# Mutating an antibody Fv against a DUF2442 protein

Target, a DUF2442 domain-containing protein from Clostridium perfringens: MSHIFLGVAPLDGYLLKFYLNSGGFALLDMKPFLEQGDFIILKDLKLFKTVKLDELQGIEWDSVNLSLSRDTIIANMY

Starting Fv, with heavy (HC) and light (LC) variable domains: VH: QVQLQQSGAELMKPGASVKISCKSTGYTFTSYSMEWIKQRPGHGLEWIGEIYPGDGDTNYNEKFKGKATFTADTSSNTAYMQLSSLTFEDSAVYYCARGHRRYSDGASLYWGQGTSVTVSS VL: DIVMTQSPSSLSASLGGRVTITCKASQDISDKLGWYQHRPGKGPRLLIHYASILAPGIPSRFSGGGSGRDYSFNISNLEPEDIATYYCLQWYSRRTFGGGTKLEIK

Folding the sequences together gives this model.
């Protein structure tokens, strides 16, 4: 079954918590992504914490024009 | 609140050029690509290509290279498609659609209302 | 280019009924597939993205499935507003639409 994300919350240690329609949650460790060019700016916690779901089950940091697709989240979450 | 408003219908002669506009409101114009799609009656939908107004990068379907040219004006949040050397096969409804952000993908959620181009002698 | 073979090209069904439309891709597209509804005089409306995920505001009587090269789209409890042409779209490499399916309700 496909996971439907109901929300996303930033946690300490550059983790993202995804709330699932199943009632549980999943985690995404953003640290590997923060070593990649444009994503380095998200090491600033004020920017990191602005994360939200986008309209198509991905996430975005709108103020810095960054995003991750649903496909990338699903492939890397645990 | 995202809206894409396209310019009005065009009646053109073969050999002419036409420029269609797509004005965006309700989102940051430079954060998303803008796509263009052709719809001929009886032929379905065809992707023409896209422009990323933030840096001006373009990607064209090979079938439309030399036919379509994309530009964008970030001061007016307006994307443009010019069709050159018009033929009867260019008669269609043309749509703009908001594409995706950098590092994202997916289908386009927001579309313009369409611009009818009719090419006749 | 990735070719999307959509079937059937047209179909007719009764109100309250169920229909199935399919798309076959010329290569594996890793669920990078959407389904659009296109009514005359309006812009296309996204119904399904990533093969099976409902777009915002789309009722659950629309559904999608499949993987790899073979994808399906279903409408249950057909309503008069469902009279439209339906298209699949892949975005694995550039963007390619299926040929479309014209749905009529009798």
């Amino acid at each position: 079954m496909s996971h439907i994300f109901l929300g996303v919350a930033p946690l300490d240690g550059y983790l993202l918590k995804f709330y699932l329609n199943s009632g549980g949650f999943a985690l995404l460790d953003m640290k590997p992504f923060l070593e990649q060019g444009d994503f380095i700016i998200l090491k600033d916690l004020k920017l990191f914490k602005t994360v939200k779901l986008d309209e198509l089950q991905g996430i975005e940091w709108d103020s810095v024009n960054l995003s991750l697709s649903r496909d990338t989240i699903i492939a890397n979450m645990y | 609140q995202v809206q894409l408003q396209q310019s009005g219908a065009e009646l053109m002669k073969p050999g002419a050029s036409v420029k269609i506009s797509c004005k965006s409101t309700g989102y940051t114009f430079t954060s998303y690509s803008m796509e263009w799609i052709k719809q001929r009656p009886g032929h379905g939908l065809e992707w023409i290509g896209e422009i990323y107004p933030g840096d001006g990068d373009t990607n064209y379907n090979e079938k439309f290279k030399g036919k379509a040219t994309f530009t964008a004006d970030t001061s007016s949040n307006t994307a443009y498609m010019q069709l050159s050397s018009l033929t009867f096969e260019d008669s269609a409804v043309y749509y703009c659609a908001r594409g995706h952000r950098r590092y994202s993908d997916g289908a386009s959620l927001y579309w313009g209302q369409g611009t009818s181009v009719t090419v006749s002698s | 280019d990735i070719v999307m073979t959509q079937s059937p090209s047209s179909l007719s069904a009764s109100l309250g009924g169920r229909v199935t439309i399919t798309c076959k891709a010329s290569q594996d597209i890793s669920d990078k597939l959407g389904w659009y509804q296109h009514r005359p005089g309006k812009g296309p409306r996204l119904l399904i993205h990533y093969a099976s995920i409902l777009a915002p505001g789309i009722p659950s009587r629309f559904s999608g499935g499949g993987s790899g090269r073979d994808y399906s789209f279903n409408i249950s409890n057909l309503e008069p507003e469902d009279i439209a042409t339906y298209y699949c779209l892949q975005w694995y490499s550039r963007r390619t639409f299926g040929g479309g399916t014209k749905l009529e309700i009798k």

The target site spanned strand residues D54, Q57, I59, E60 and N65 to L68, helix residues D38, F39, R70 and D71, and loop residues I4, E55, L56, D62 and S69. This acid-rich surface faced mainly CDR-H3 and the region around CDR-L2. Numbering runs sequentially along each chain, without an antibody scheme. All structures and binding outcomes here were predicted by a model, and none was measured.

## Step 1: HC R98H

HC R98, at the base of CDR-H3, formed a salt bridge with target E55. With histidine there, predicted affinity fell sharply from that of the starting design. The model could not place the Fv with confidence. Histidine is shorter and mostly neutral, so it probably could not sustain the bridge.

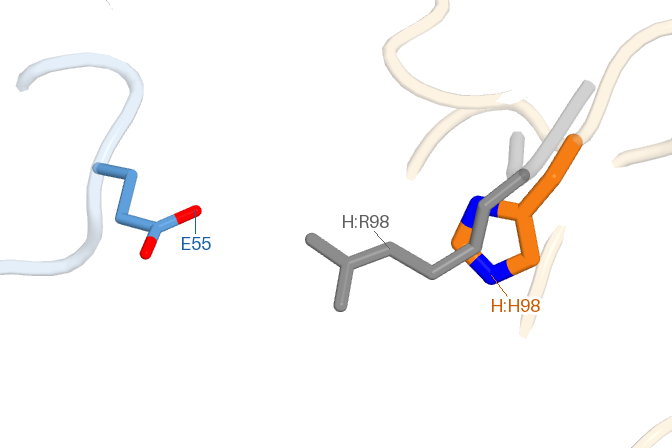
HC R98H near target E55, with the old side chain gray, the new one orange and target residues blue. Only one of the repeated predictions is pictured each time, with dashes for its possible hydrogen bonds; the discussion ignores those that don't recur across predictions.

## Step 2: LC H49F

LC H49, a framework residue beside CDR-L2, rested against target L56 and Q57. Phenylalanine outperformed it in silico and was carried forward. The new ring kept both contacts, and LC I53 gained packing against target Q57. A nonpolar ring likely suited the leucine better than a polar imidazole did.

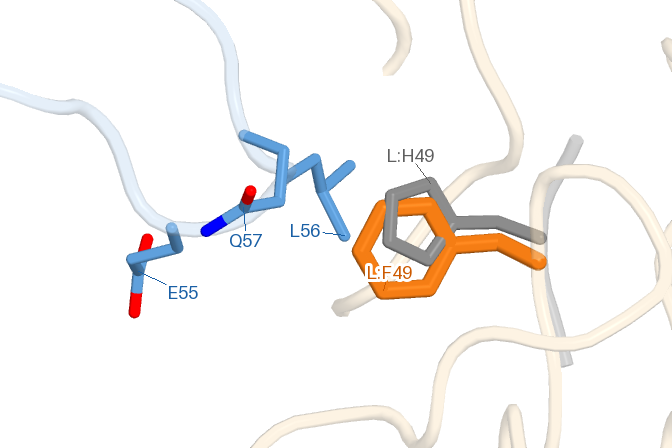
LC H49F with target E55, L56 and Q57.

## Step 3: LC S52N

In CDR-L2, LC S52 hydrogen-bonded to target S2. Asparagine left predicted affinity about level, and serine was retained. The amide bonded to the same partner, suggesting that either small polar residue could serve.

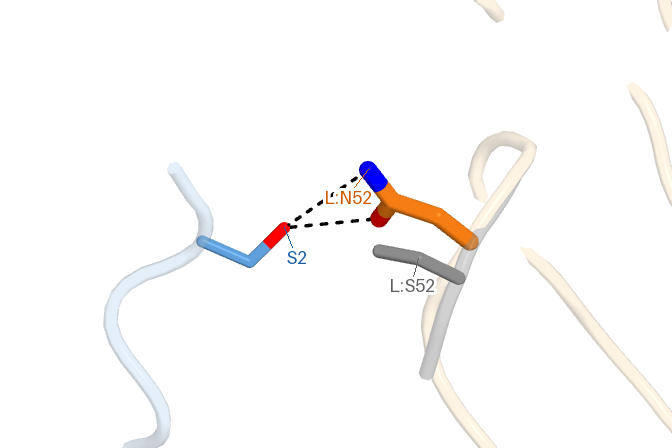
LC S52N beside target S2.

## Step 4: LC L54R

LC L54, also in CDR-L2, had no lasting contact with the target. The predicted effect of arginine was neutral, so the mutation was not kept. Arginine found no steady partner either, and its charge was probably too distant from the target's acids to matter.

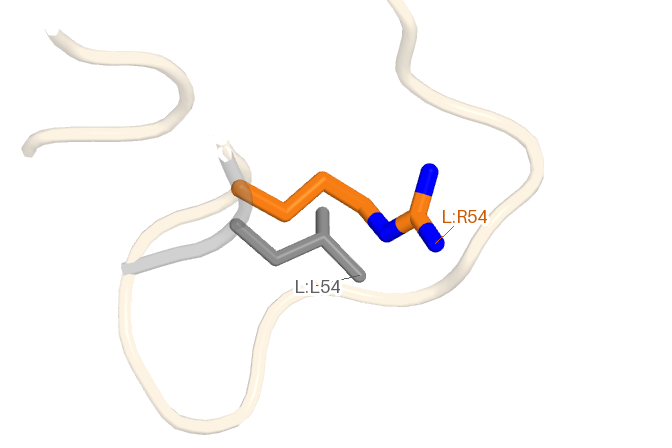
LC L54R, with no target residue close enough to draw.

## Step 5: HC R98N

Asparagine replaced the arginine that paired with target E55. This variant was far inferior by the score to the best design so far, and its binding geometry was uncertain. An amide can donate hydrogen bonds, but presumably lacked the reach and charge needed here.

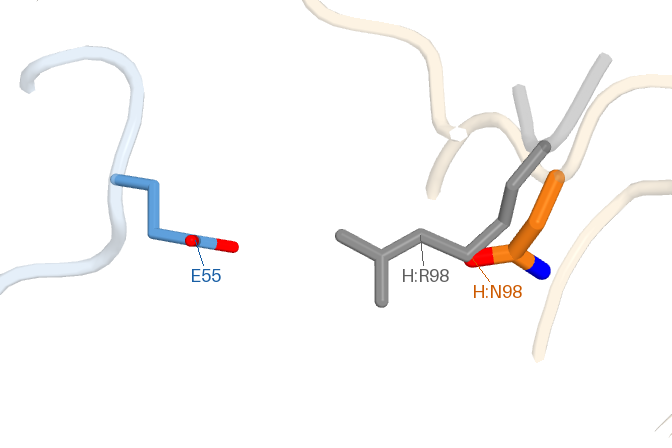
HC R98N laid onto the earlier design's pose, with target E55.

## Step 6: HC L109E

HC L109 in CDR-H3 packed against target E55. Glutamate had a strongly negative predicted effect, and no reliable complex emerged. It likely removed a nonpolar cushion while setting one negative charge against another.

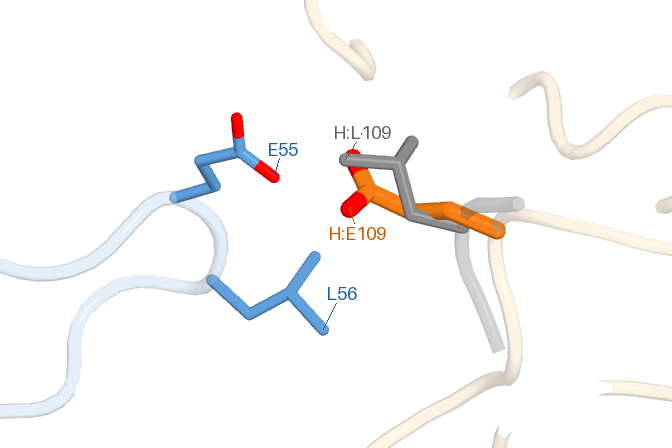
HC L109E with target E55 and L56.

## Step 7: HC R98S

Serine took the place of HC R98, the salt-bridge partner of target E55. Predicted affinity decreased steeply, and the pose was again unresolved. Histidine, asparagine and serine all lack arginine's length and dependable positive charge, which plausibly explained their shared result.

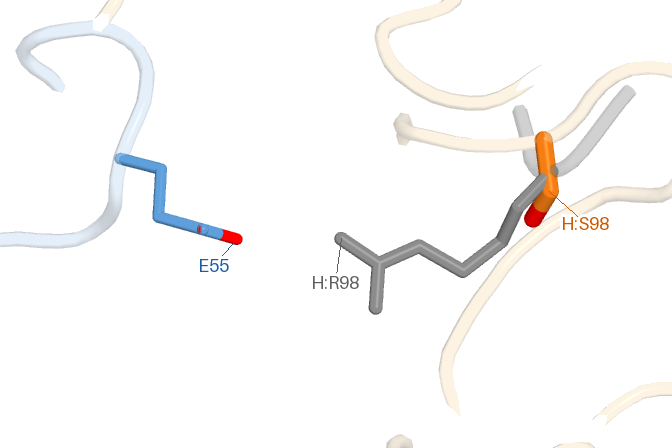
HC R98S overlaid on the earlier design's pose, with target E55.

## Step 8: HC S104N and D105N

In CDR-H3, HC S104 packed against target S69, while HC D105 only grazed it. Together, the two asparagines increased predicted affinity, and both entered the best design so far.

HC N104 hydrogen-bonded to target D54 and lay against S67, L68 and S69. HC N105 still just brushed target S69, and LC Y50 gained a hydrogen bond to target D71. The longer side chain at 104 may have filled the interface better, and removing a charge at 105 may have eased repulsion from the acidic site. Neither mutation was tested alone, so the credit could not be divided.

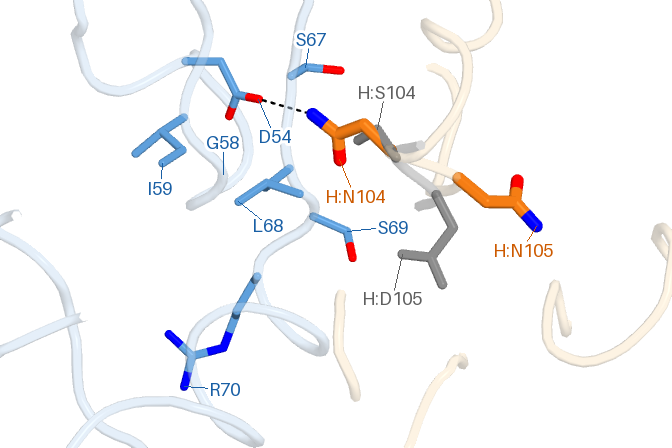
HC S104N and D105N among target D54, G58, I59 and S67 to R70.

## Step 9: HC S31G and R102K

HC S31 in CDR-H1 hydrogen-bonded to target N65, and HC R102 in CDR-H3 made a backbone hydrogen bond with target S67. The double mutant underperformed in silico and was set aside. Glycine, lacking a hydroxyl, scarcely met target N65, and lysine held no steady contact. Either loss could have contributed.

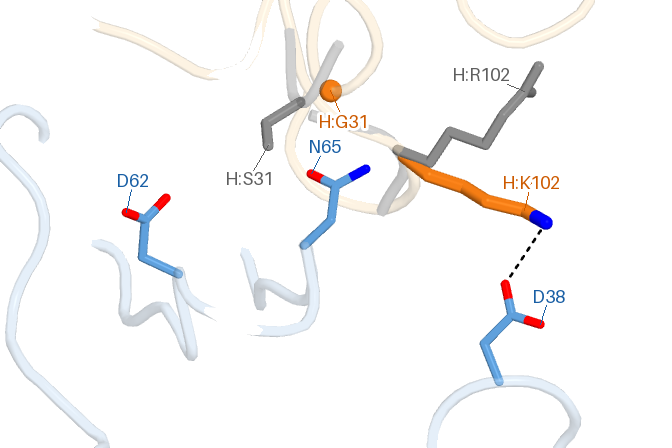
HC S31G and R102K with target D38, D62 and N65.

## Step 10: LC D31P

LC D31 in CDR-L1 made no persistent target contact. Proline was roughly equal by the score and was not adopted. It too stayed clear of the target. HC R101 lost its packing against target E60 and S67, apparently at little cost.

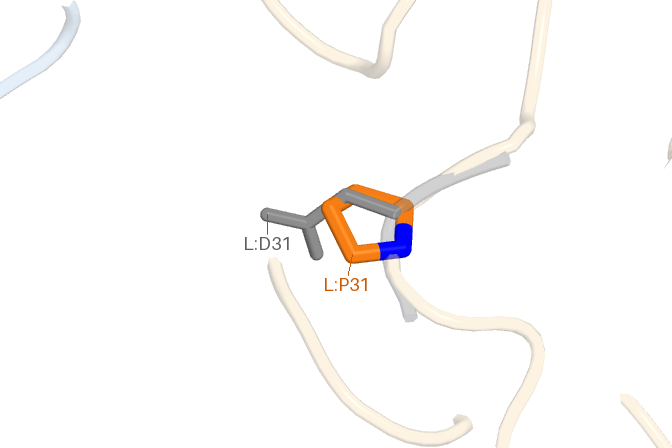
LC D31P, with no target residue within drawing range.

## Step 11: HC R102K

Here lysine alone replaced HC R102, which had the backbone hydrogen bond with target S67. The predicted effect was negative, so arginine stayed. That bond disappeared, as did the packing of HC R101 against target E60 and S67, although the same packing had been lost harmlessly in step 10.

Lysine preserves the positive charge, so arginine may have helped hold the loop in shape for the backbone bond. This mutation could account for the decline in step 9, leaving the effect of HC S31G unknown.

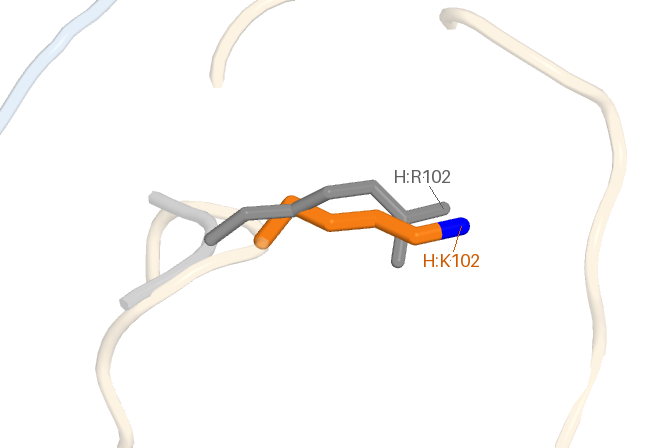
HC R102K, with no target residue near enough to show.

## Step 12: HC S31T and R101N

HC S31 hydrogen-bonded to target N65. So did HC R101 in CDR-H3, which also formed salt bridges with target E60 and D62 and packed against E60 and S67. The pair of mutations was expected to hurt binding severely, and the model found no trustworthy arrangement. Losing the bridges was a plausible cause, though threonine's added methyl group could not be ruled out.

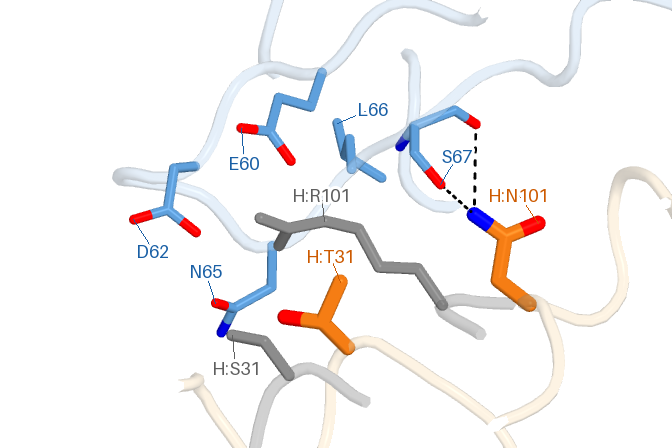
HC S31T and R101N with target E60, D62, N65, L66 and S67.

## Step 13: HC R101A and Y103W

HC R101 engaged target E60, D62, N65 and S67. HC Y103 packed against target D38 and F39, hydrogen-bonded to D38 and shared a backbone hydrogen bond with S69. With alanine and tryptophan, the design badly underperformed in silico, and its placement was doubtful.

Alanine cannot form salt bridges, while tryptophan is bulkier than tyrosine and lacks its hydroxyl. Steps 12 and 13 both pointed toward HC R101, but neither isolated it.

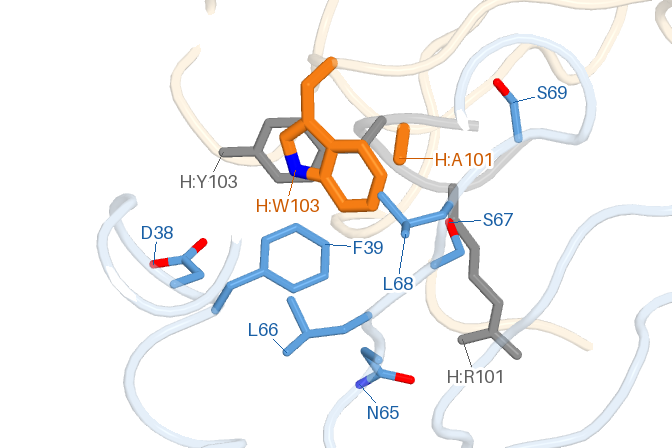
HC R101A and Y103W with target D38, F39 and N65 to S69.

## Step 14: LC Y50F

LC Y50 in CDR-L2 lay against target R70 and D71 and hydrogen-bonded to D71. Phenylalanine decreased predicted affinity and was dropped. The ring still packed against both residues, so the missing hydroxyl and its bond were the likely cause.

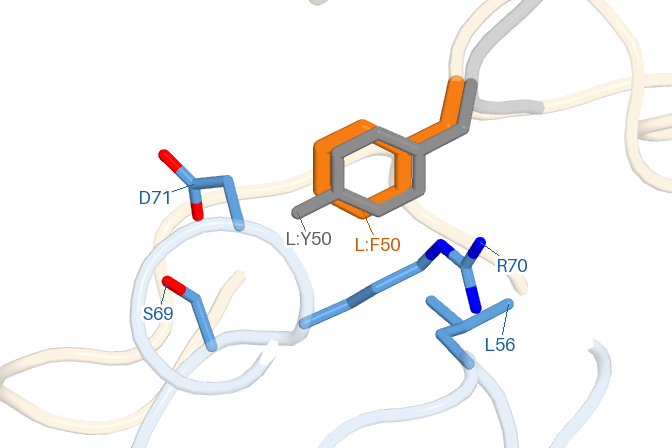
LC Y50F with target L56, S69, R70 and D71.

## Step 15: HC G106S

HC G106 in CDR-H3 had no stable target contact. Serine proved superior by the score and was kept. It touched target L56 only lightly, but HC N104 gained a hydrogen bond to the backbone of target L68. Serine is less flexible than glycine and may have steadied the loop for that bond.

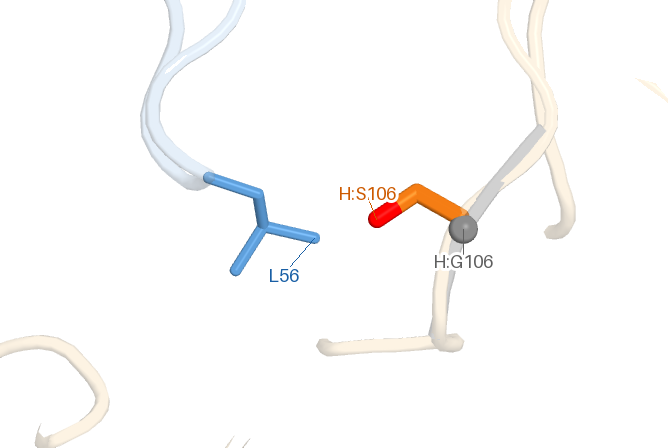
HC G106S near target L56.

## The resulting design

The best design overall carried LC H49F with HC S104N, D105N and G106S. It was far superior to the start by the score, and its interface was confidently predicted.

Final sequence: VH: QVQLQQSGAELMKPGASVKISCKSTGYTFTSYSMEWIKQRPGHGLEWIGEIYPGDGDTNYNEKFKGKATFTADTSSNTAYMQLSSLTFEDSAVYYCARGHRRYNNSASLYWGQGTSVTVSS VL: DIVMTQSPSSLSASLGGRVTITCKASQDISDKLGWYQHRPGKGPRLLIFYASILAPGIPSRFSGGGSGRDYSFNISNLEPEDIATYYCLQWYSRRTFGGGTKLEIK

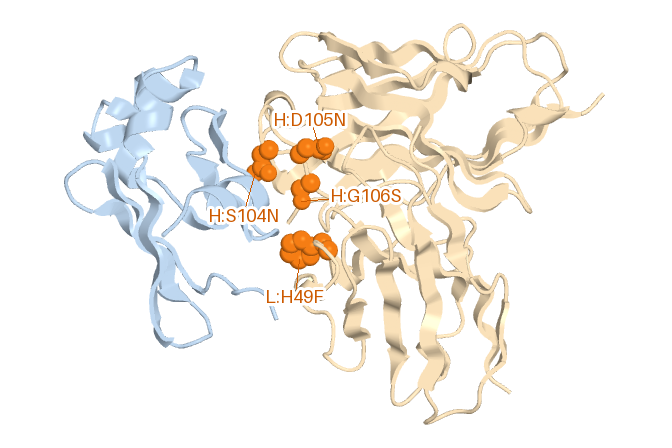
The final complex, with the target pale blue, the binder pale orange and side chains that differ from the start as orange spheres.

## What this target wants

The predictions favor a binder that meets the target's acids with long cationic side chains and hydrogen-bond donors. Target E55 calls for arginine at HC 98, alongside nonpolar HC L109 and hydrogen-bonding HC Y110. Target E60 and D62 pair with HC R101, though that arginine was only mutated in combination. HC Y103 covers target D38 and F39.

Further along CDR-H3, the model prefers arginine at 102, asparagines at 104 and 105 as a pair, and serine at 106. On the LC, it favors phenylalanine at 49 against target L56 and tyrosine at 50 for target D71, which also pairs with LC K32. LC I53 supplies packing against target I4, Q57 and R70.

The changes predicted to hurt are replacing HC R98 with a short neutral residue, placing an acid at HC 109, exchanging HC R102 for lysine and removing the LC Y50 hydroxyl. Replacing HC R101 also looks risky. The mutations tried at LC 31, 52 and 54 offered no predicted gain.